Single-residue edits to a nanobody against a bacterial BON domain protein

The target was a BON domain-containing protein from a Planctomycetales bacterium, and the sequence used may represent just one domain of it.

Target sequence: MSRMPAVTARPNVDRPHAPYHDSPTTNGTVERIAEQAEKNLRDSPYLVLRNVLCDFDGHVLTLRGRLPSFHMKQVAQTIVGNLEAVQRVDNRIEVHSCH

The site combined helical and loop residues of the target. Helices supplied Leu47, Val48 and Asn51, along with Phe70, His71, Met72, Gln74, Val75, Thr78, Ile79 and Asn82. Loops supplied Ser44, Pro45, Tyr46, Pro68, Ser69, Ser97, Cys98 and His99.

The binder was a 126-residue nanobody, a single antibody domain with three variable loops (CDR1 to CDR3) on a supporting framework. Its residues are numbered sequentially along the chain, not by an antibody scheme.

Starting nanobody: QVQLQESGGGLVQAGGSLRLSCAASGNTFNIDFMGWYRQAPGKERELVASISSEGYTVYADSVKGRFTISRDNAKNTVYLQMNSLKPEDTAVYYCAAEVPLSGGGDDPYGDYTEYWGQGTQVTVSS

In silico complex, binder last:
């Protein structure tokens, strides 16, 4: 149910002037957005952000993992939210604080 | 324990400037992050800016280019210079500090204790 059909979404091949895509099937630059988001988090000086995993569906970037504070969760969202291709961030990081 | 005291809030006209200060006292030995959040009535508290003990900064997109966070580690004080203020910046601004519980910042799963100030009102009139 949650699987997208593999590559059955195509560019609008039936329209000679179709300037956009309805599906996330794209060239390699878009497919690397999740990798770039994870790289930006790893390159930050906040070691705990290296534990955050990113998944991108072409429109929404989803963040998962565990962080020790609400502050670090918001920092992660801010870092990845600056990526040009990201329309929305779905922040599913769990916050585990001792207090 | 750490206590945080904000100052510098007030009423200012749109386009004006304010500088917020937040001084930490108590057991300030291991404060790692300091920063500013804000909360307008009926809205959730949102991150405005933060700064690490090593000087790395993060800003919300809505304040980039207008606000600057800085930190004086010797005084355990963080500052927020707020320029080109807009009515949308009206909120209670809270200082926050985070102290690692396990003796350092090199543990990627390390726990933190969060401390909050009482808040300072910033009101930007049109």
């Amino acid at each position: 149910m949650s699987r997208m059909p593999a590559v059955t979404a195509r560019p609008n091949v039936d329209r000679p002037h179709a300037p956009y895509h309805d599906s996330p099937t794209t060239n390699g630059t878009v497919e690397r957005i999740a990798e770039q988001a994870e790289k930006n988090l790893r390159d930050s000086p906040y070691l705990v952000l290296r534990n955050v995993l990113c998944d991108f569906d072409g429109h929404v970037l989803t963040l998962r993992g565990r962080l020790p504070s609400f502050h670090m969760k918001q920092v992660a969202q801010t870092i990845v939210g600056n990526l040009e291709a990201v329309q929305r961030v779905d922040n599913r990081i769990e916050v585990h604080s001792c207090h | 324990q750490v206590q945080l005291q904000e100052s510098g809030g007030g009423l200012v006209q749109a386009g004006g400037s304010l500088r917020l200060s937040c001084a930490a006292s108590g057991n300030t030995f291991n404060i790692d992050f300091m920063g500013w959040y804000r909360q307008a009535p009926g809205k959730e508290r949102e991150l405005v800016a933060s700064i690490s003990s090593e000087g790395y900064t993060v800003y919300a997109d809505s304040v980039k280019g207008r606000f600057t966070i800085s930190r004086d580690n010797a005084k355990n004080t963080v500052y927020l210079q707020m320029n080109s203020l807009k009515p949308e910046d009206t909120a209670v601004y809270y200082c926050a500090a985070e102290v690692p519980l396990s003796g350092g910042g090199d543990d990627p799963y390390g726990d933190y204790t969060e401390y909050w100030g009482q808040g300072t009102q910033v009101t930007v009139s049109s």

All structures and binding effects described here were predicted from modelled complexes, and none was measured. Each trial made one edit to the baseline, meaning the best design up to that point, and was compared with it. The first baseline was the starting nanobody, which could not be placed on the target with confidence.

Trial 1. Glu114Asp, in CDR3, was predicted to be neutral. The edit shortened an acidic side chain by one carbon and kept its charge. Neither version of the nanobody had a reliable pose, so there were no trustworthy contacts to compare, and the baseline stayed as it was.

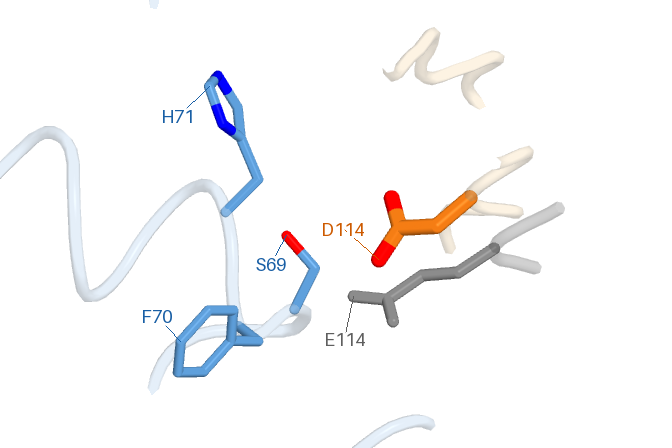
Glu114Asp near target Ser69, Phe70 and His71, with the old side chain in gray, the new one in orange and target residues in blue. Here and below, any dashes link polar atoms that lie close in one sampled model; the discussion ignores those that don't recur across predictions.

Trial 2. The predicted effect of Phe33Met, in CDR1, was positive. Where the phenylalanine version had no dependable placement, Met33 now packed against target Tyr46, His71 and Met72. Methionine is hydrophobic like phenylalanine but slimmer and more flexible, so it may have fitted among these side chains more easily than a rigid ring. Met33 was carried forward in the new baseline.

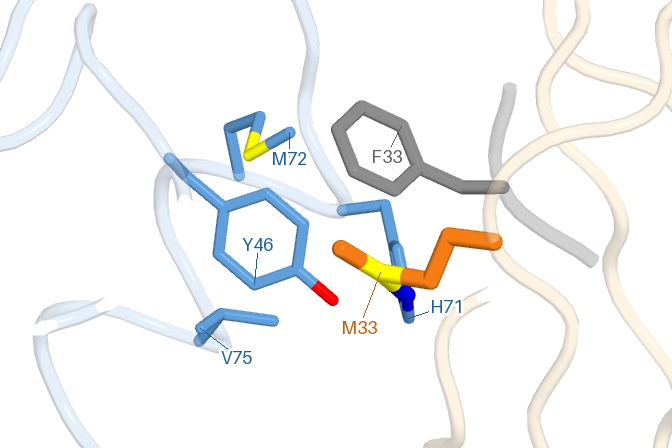
Phe33Met with target Tyr46, His71, Met72 and Val75.

Trial 3. With Val58Lys, in CDR2, predicted binding was much weaker. Val58 had rested against Thr78 on a target helix, whereas the lysine variant had no convincing pose. A long, charged side chain is probably a poor substitute for a compact nonpolar one here, since burying a charge without a partner is costly. Valine was retained.

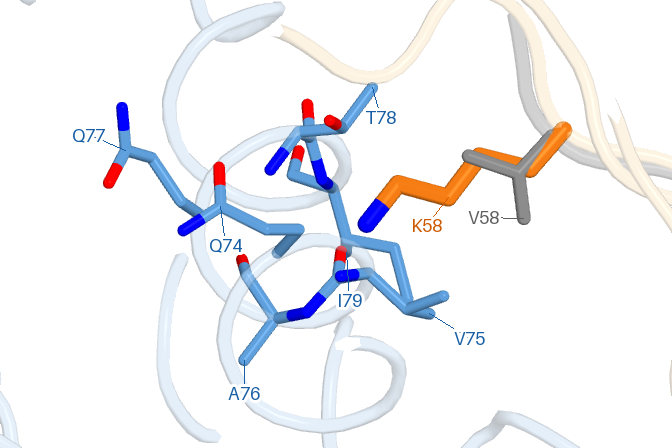
Val58Lys laid onto the earlier design's pose, with target Gln74, Val75, Thr78, Ile79 and neighbouring residues.

Trial 4. Gly110Ser, in CDR3, left predicted binding essentially unchanged. The glycine had only grazed target Val48 and Pro68, and the serine did the same. There seemed to be room for a small side chain, but its hydroxyl found no evident use beside these nonpolar residues. The edit was not kept.

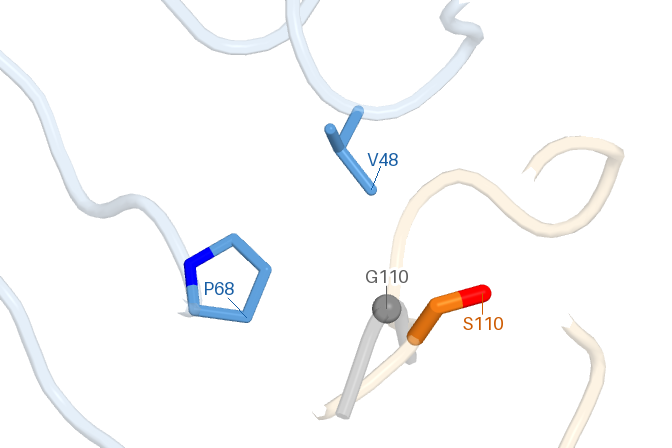
Gly110Ser with target Val48 and Pro68.

Trial 5. Tyr59Phe, in CDR2, was predicted to be neutral. Tyr59 had made marginal contact with target Thr78 and Asn82, and without the hydroxyl only the touch on Thr78 remained. Elsewhere, binder Leu47 gained packing against target His71, while binder Met33 lost its packing against target Tyr46. The hydroxyl appeared dispensable, but removing it offered no advantage, so tyrosine stayed.

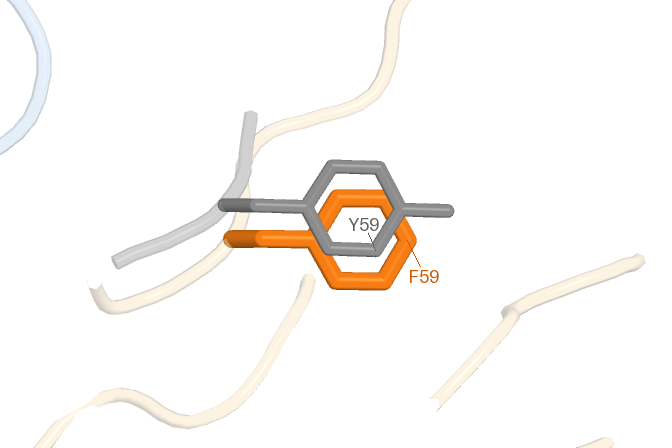
Tyr59Phe, with no target residue close enough to be drawn.

Trial 6. Met33Thr, in CDR1, was expected to bind about as well as the baseline. Methionine had packed against target Tyr46, His71 and Met72. The shorter threonine no longer reached Met72, but it kept the contacts with the rings and formed a hydrogen bond to Tyr46. A polar interaction may have made up for the lost packing. Both residues are less bulky than the original phenylalanine, which suggests that fit mattered more here than hydrophobicity alone. The baseline kept Met33.

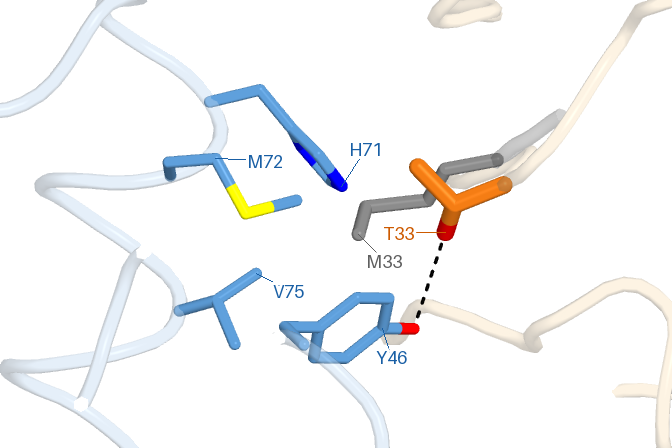
Met33Thr with target Tyr46, His71, Met72 and Val75.

Trial 7. Ser50Lys, in CDR2, was predicted to be strongly deleterious. The small serine had lightly touched target His71 and Val75, and with lysine the complex could no longer be modelled confidently. The likely cause was a lack of room for a long, charged side chain facing the helix. A residue that makes little contact is therefore not always free to change. Ser50 remained.

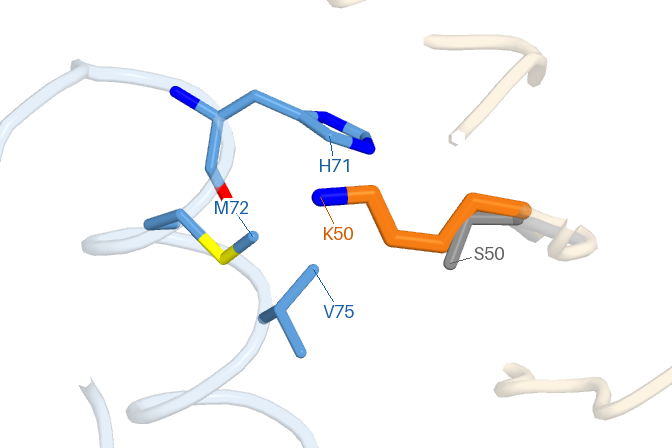
Ser50Lys laid onto the earlier design's pose, with target His71, Met72 and Val75.

Trial 8. For Tyr112Met, in CDR3, the predicted effect was negligible. The tyrosine had packed against target Pro68 and Met72, while methionine only brushed Pro68 and Ser69. Aromatic rings often pair well with proline and methionine, yet giving up this packing carried no clear predicted cost, a result the contacts did not explain. The baseline was unchanged.

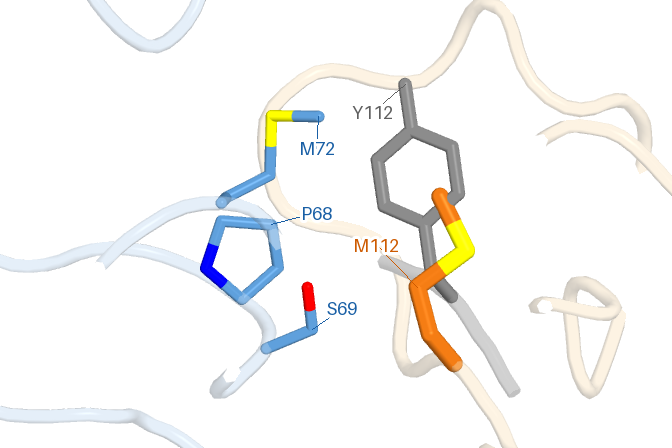
Tyr112Met with target Pro68, Ser69 and Met72.

Trial 9. Glu114Leu, in CDR3, was predicted to be neutral. Glu114 had packed against target Ser69 and Phe70 and formed hydrogen bonds to the backbone of Phe70 and His71. Leucine cannot make such bonds with its side chain and kept only the packing on Phe70. The pose also shifted: binder Tyr112 gained contact with target Ser69, while binder Tyr37 lost target Phe70 and binder Tyr56 lost target Tyr46. This rearranged interface was not adopted.

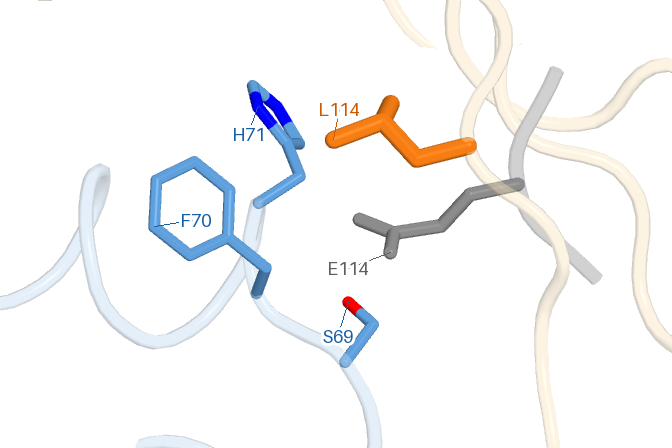
Glu114Leu with target Ser69, Phe70 and His71.

Trial 10. Predicted binding was also about the same with Glu114Ala. The glutamate's packing and hydrogen bonds disappeared, and alanine made no consistent contact with the target. However, binder Glu98 gained a hydrogen bond to the backbone of target His71, and binder Tyr112 packed against target Ser69. Another acidic residue may thus have taken over part of the job, which shows why an alanine result is best read together with changes around it. Glu114 stayed.

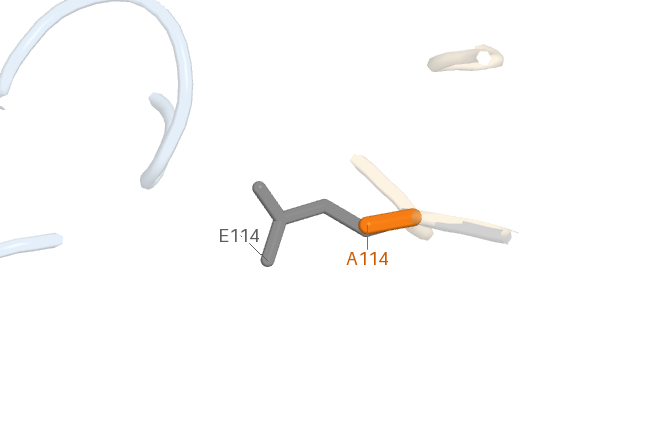
Glu114Ala with the old binder laid onto the new pose and no target residue close enough to be drawn.

Trial 11. Tyr56Val, in CDR2, had no appreciable predicted effect. Valine packed against target Pro45 and Tyr46, as tyrosine had, so a small nonpolar residue seemed adequate on this baseline. Farther away, binder Glu114 lost its packing on target Ser69 and its hydrogen bond to the His71 backbone, while binder Glu98 picked up a bond to that backbone and binder Tyr112 gained packing on Ser69. The edit was not carried forward.

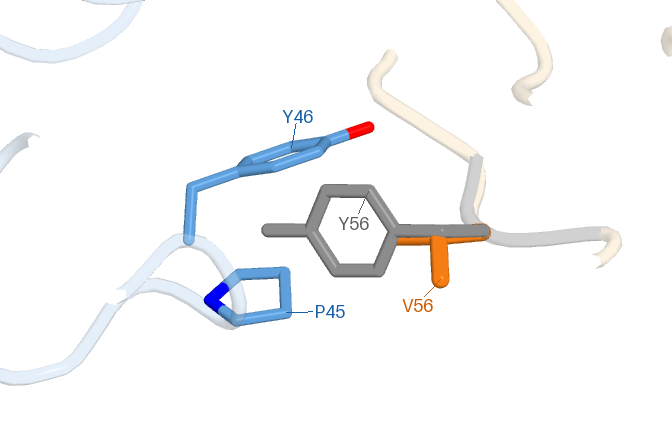
Tyr56Val with the old binder laid onto the new pose, beside target Pro45 and Tyr46.

Trial 12. Glu114Asp, now made on the Met33 baseline, was predicted to be beneficial. The glutamate's packing and backbone hydrogen bonds gave way to faint contacts between aspartate and target Ser69, Phe70 and His71, while binder Pro108 gained packing against target Val48. The shorter side chain may have let CDR3 settle differently, but the local contacts did not account for the gain. The same edit had been neutral in trial 1, so its predicted value depended on the rest of the design. The baseline became Phe33Met + Glu114Asp.

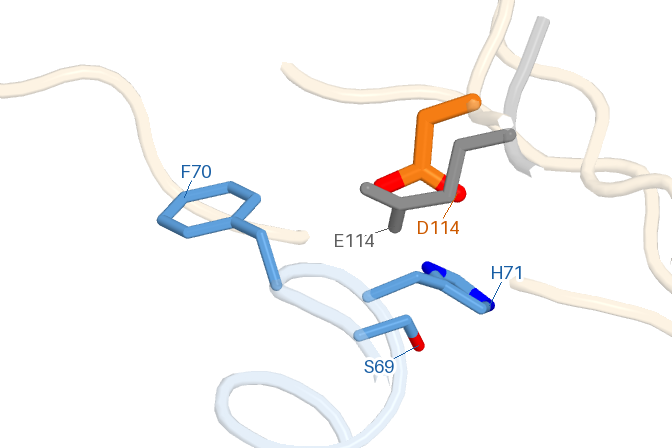
Glu114Asp with target Ser69, Phe70 and His71.

Trial 13. The Glu98Leu variant, edited in CDR3, was expected to be a stronger binder. Glu98 had formed a hydrogen bond to target Ser69 and packed against His71. Leucine gave up that bond but packed against both His71 and Met72. Binder Asp114 now bonded to target Ser69 and binder Ser50 to target His71, although binder Pro108 lost its packing on target Val48. A plausible reading is that a nonpolar residue better suited the surface around Met72, leaving the polar role to Asp114. Leu98 joined the baseline.

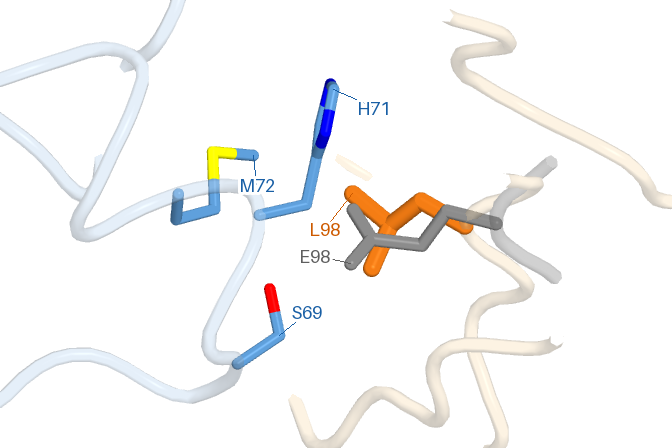
Glu98Leu with target Ser69, His71 and Met72.

Trial 14. The predicted effect of Gly35Tyr, in CDR1, was strongly negative. Glycine had made no lasting contact with the target, and the tyrosine variant had no reliable pose. Adding a large ring where there had been no side chain may have crowded the interface or neighbouring binder residues. Glycine was kept.

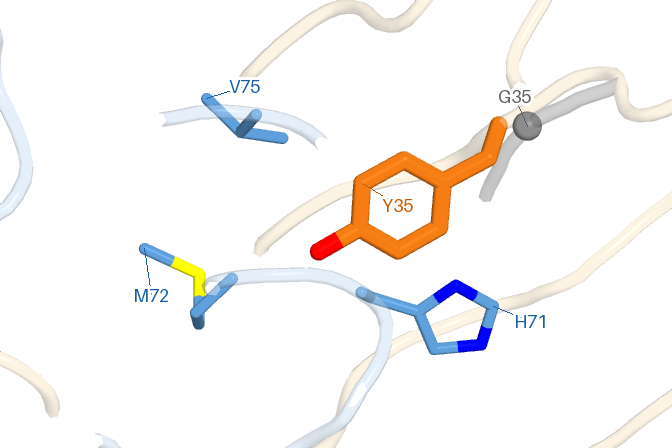
Gly35Tyr with target His71, Met72 and Val75.

Trial 15. Tyr56Glu, in CDR2, made predicted binding far weaker. The tyrosine had lain against target Pro45 and Tyr46, and with glutamate no confident placement was found. Those target rings offer a largely nonpolar surface, which probably could not compensate for stripping water from a carboxylate. The baseline stood.

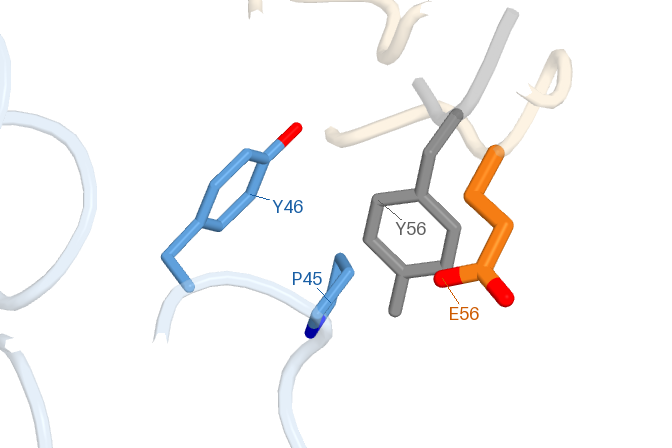
Tyr56Glu with target Pro45 and Tyr46.

Trial 16. The Tyr56Ile variant was expected to be a much weaker binder. It too lacked a dependable pose in place of the one in which tyrosine packed against target Pro45 and Tyr46. Nonpolar character alone was evidently not enough. The similar valine had been tolerated in trial 11, but that was before Asp114 and Leu98 were introduced. Either the background or the side chain's shape could have mattered, and the contacts did not settle which. Tyr56 stayed.

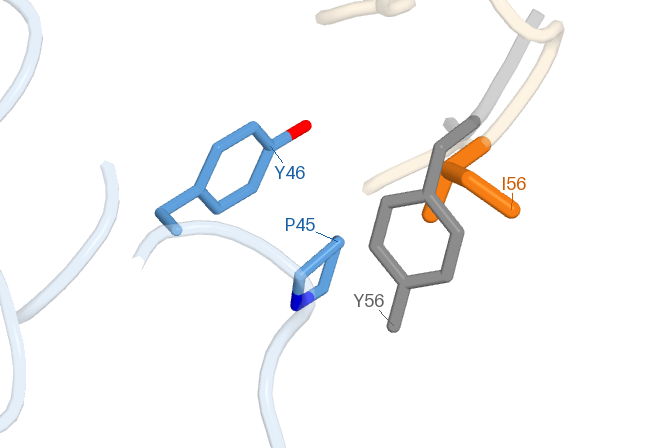
Tyr56Ile with target Pro45 and Tyr46.

Trial 17. Asp111Gln, in CDR3, was predicted to be deleterious. Both side chains packed against target Cys98, but in the variant binder Asp114 lost its hydrogen bond to target Ser69. Replacing a short acid with a longer, uncharged amide may have disturbed the loop's arrangement, so that the cost appeared a few residues away. Asp111 was retained.

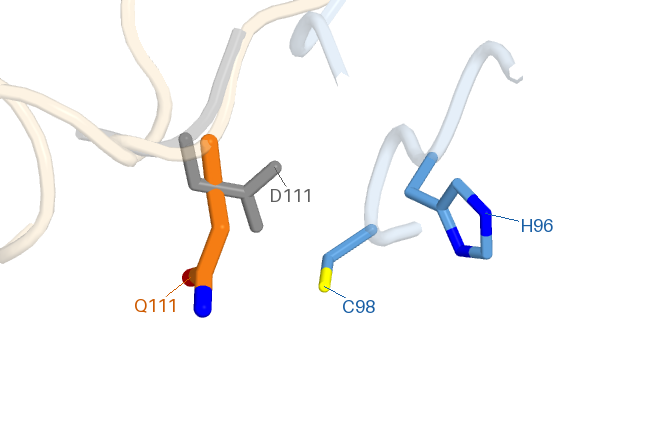
Asp111Gln with target His96 and Cys98.

Trial 18. With Tyr56Trp, in CDR2, predicted binding was much stronger. Tryptophan kept the tyrosine's packing against target Pro45 and Tyr46 and extended it to Ser44, Val75 and Ile79. Binder Asp111 also gained hydrogen bonds to target Ser97 and His99. The broad indole ring appeared to bridge the target's loop and helix, a reach not seen with the smaller residues tried here. Trp56 was carried forward.

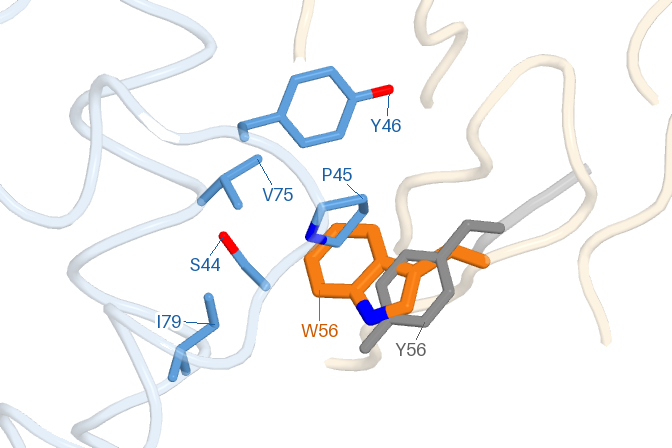
Tyr56Trp with target Ser44, Pro45, Tyr46, Val75 and Ile79.

The best design overall was Phe33Met + Tyr56Trp + Glu98Leu + Glu114Asp. It was expected to be a far stronger binder than the starting nanobody, and its interface was modelled with confidence.

Final nanobody: QVQLQESGGGLVQAGGSLRLSCAASGNTFNIDMMGWYRQAPGKERELVASISSEGWTVYADSVKGRFTISRDNAKNTVYLQMNSLKPEDTAVYYCAALVPLSGGGDDPYGDYTDYWGQGTQVTVSS

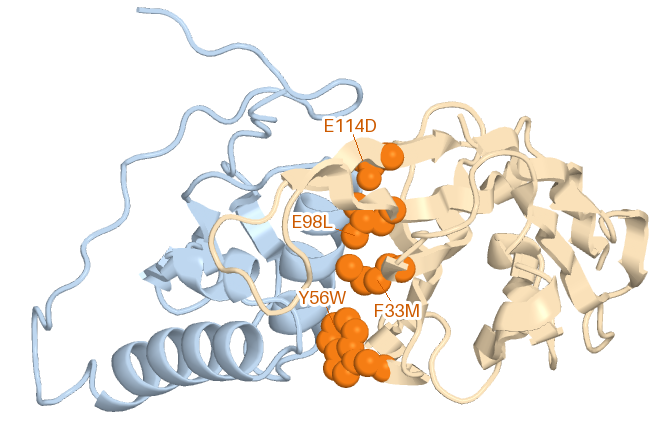
The whole final complex, with the target in pale blue, the binder in pale orange and the side chains that differ from the start as orange spheres.

For this target, the predictions favor nonpolar packing along the helix from Phe70 to Ile79 and the loop around Tyr46. The clearest preference was for a large aromatic residue, tryptophan, at binder position 56, spanning target Pro45, Tyr46, Val75 and Ile79. Position 33 suited methionine or threonine against target Tyr46 and His71, and position 98 suited leucine against target His71 and Met72. Binder Val58 added compact packing on target Thr78 and Ile79. In the final model, framework residues Tyr37, Leu47 and Trp116 of the binder covered target Phe70, His71, Gln74 and Val75 between them, though they were never edited.

Around this packing, the predictions favor short polar side chains. In the final model, binder Asp114 formed hydrogen bonds to target Ser69 and the backbone of Phe70 and His71, binder Asp111 engaged target Ser97 through His99, and binder Ser50 bonded to target His71. Binder positions 59, 110 and 112 tolerated the edits tried without predicted gain. The predictions argue against lysine at binder positions 50 and 58, tyrosine in place of Gly35, glutamate or isoleucine at position 56, and glutamine in place of Asp111.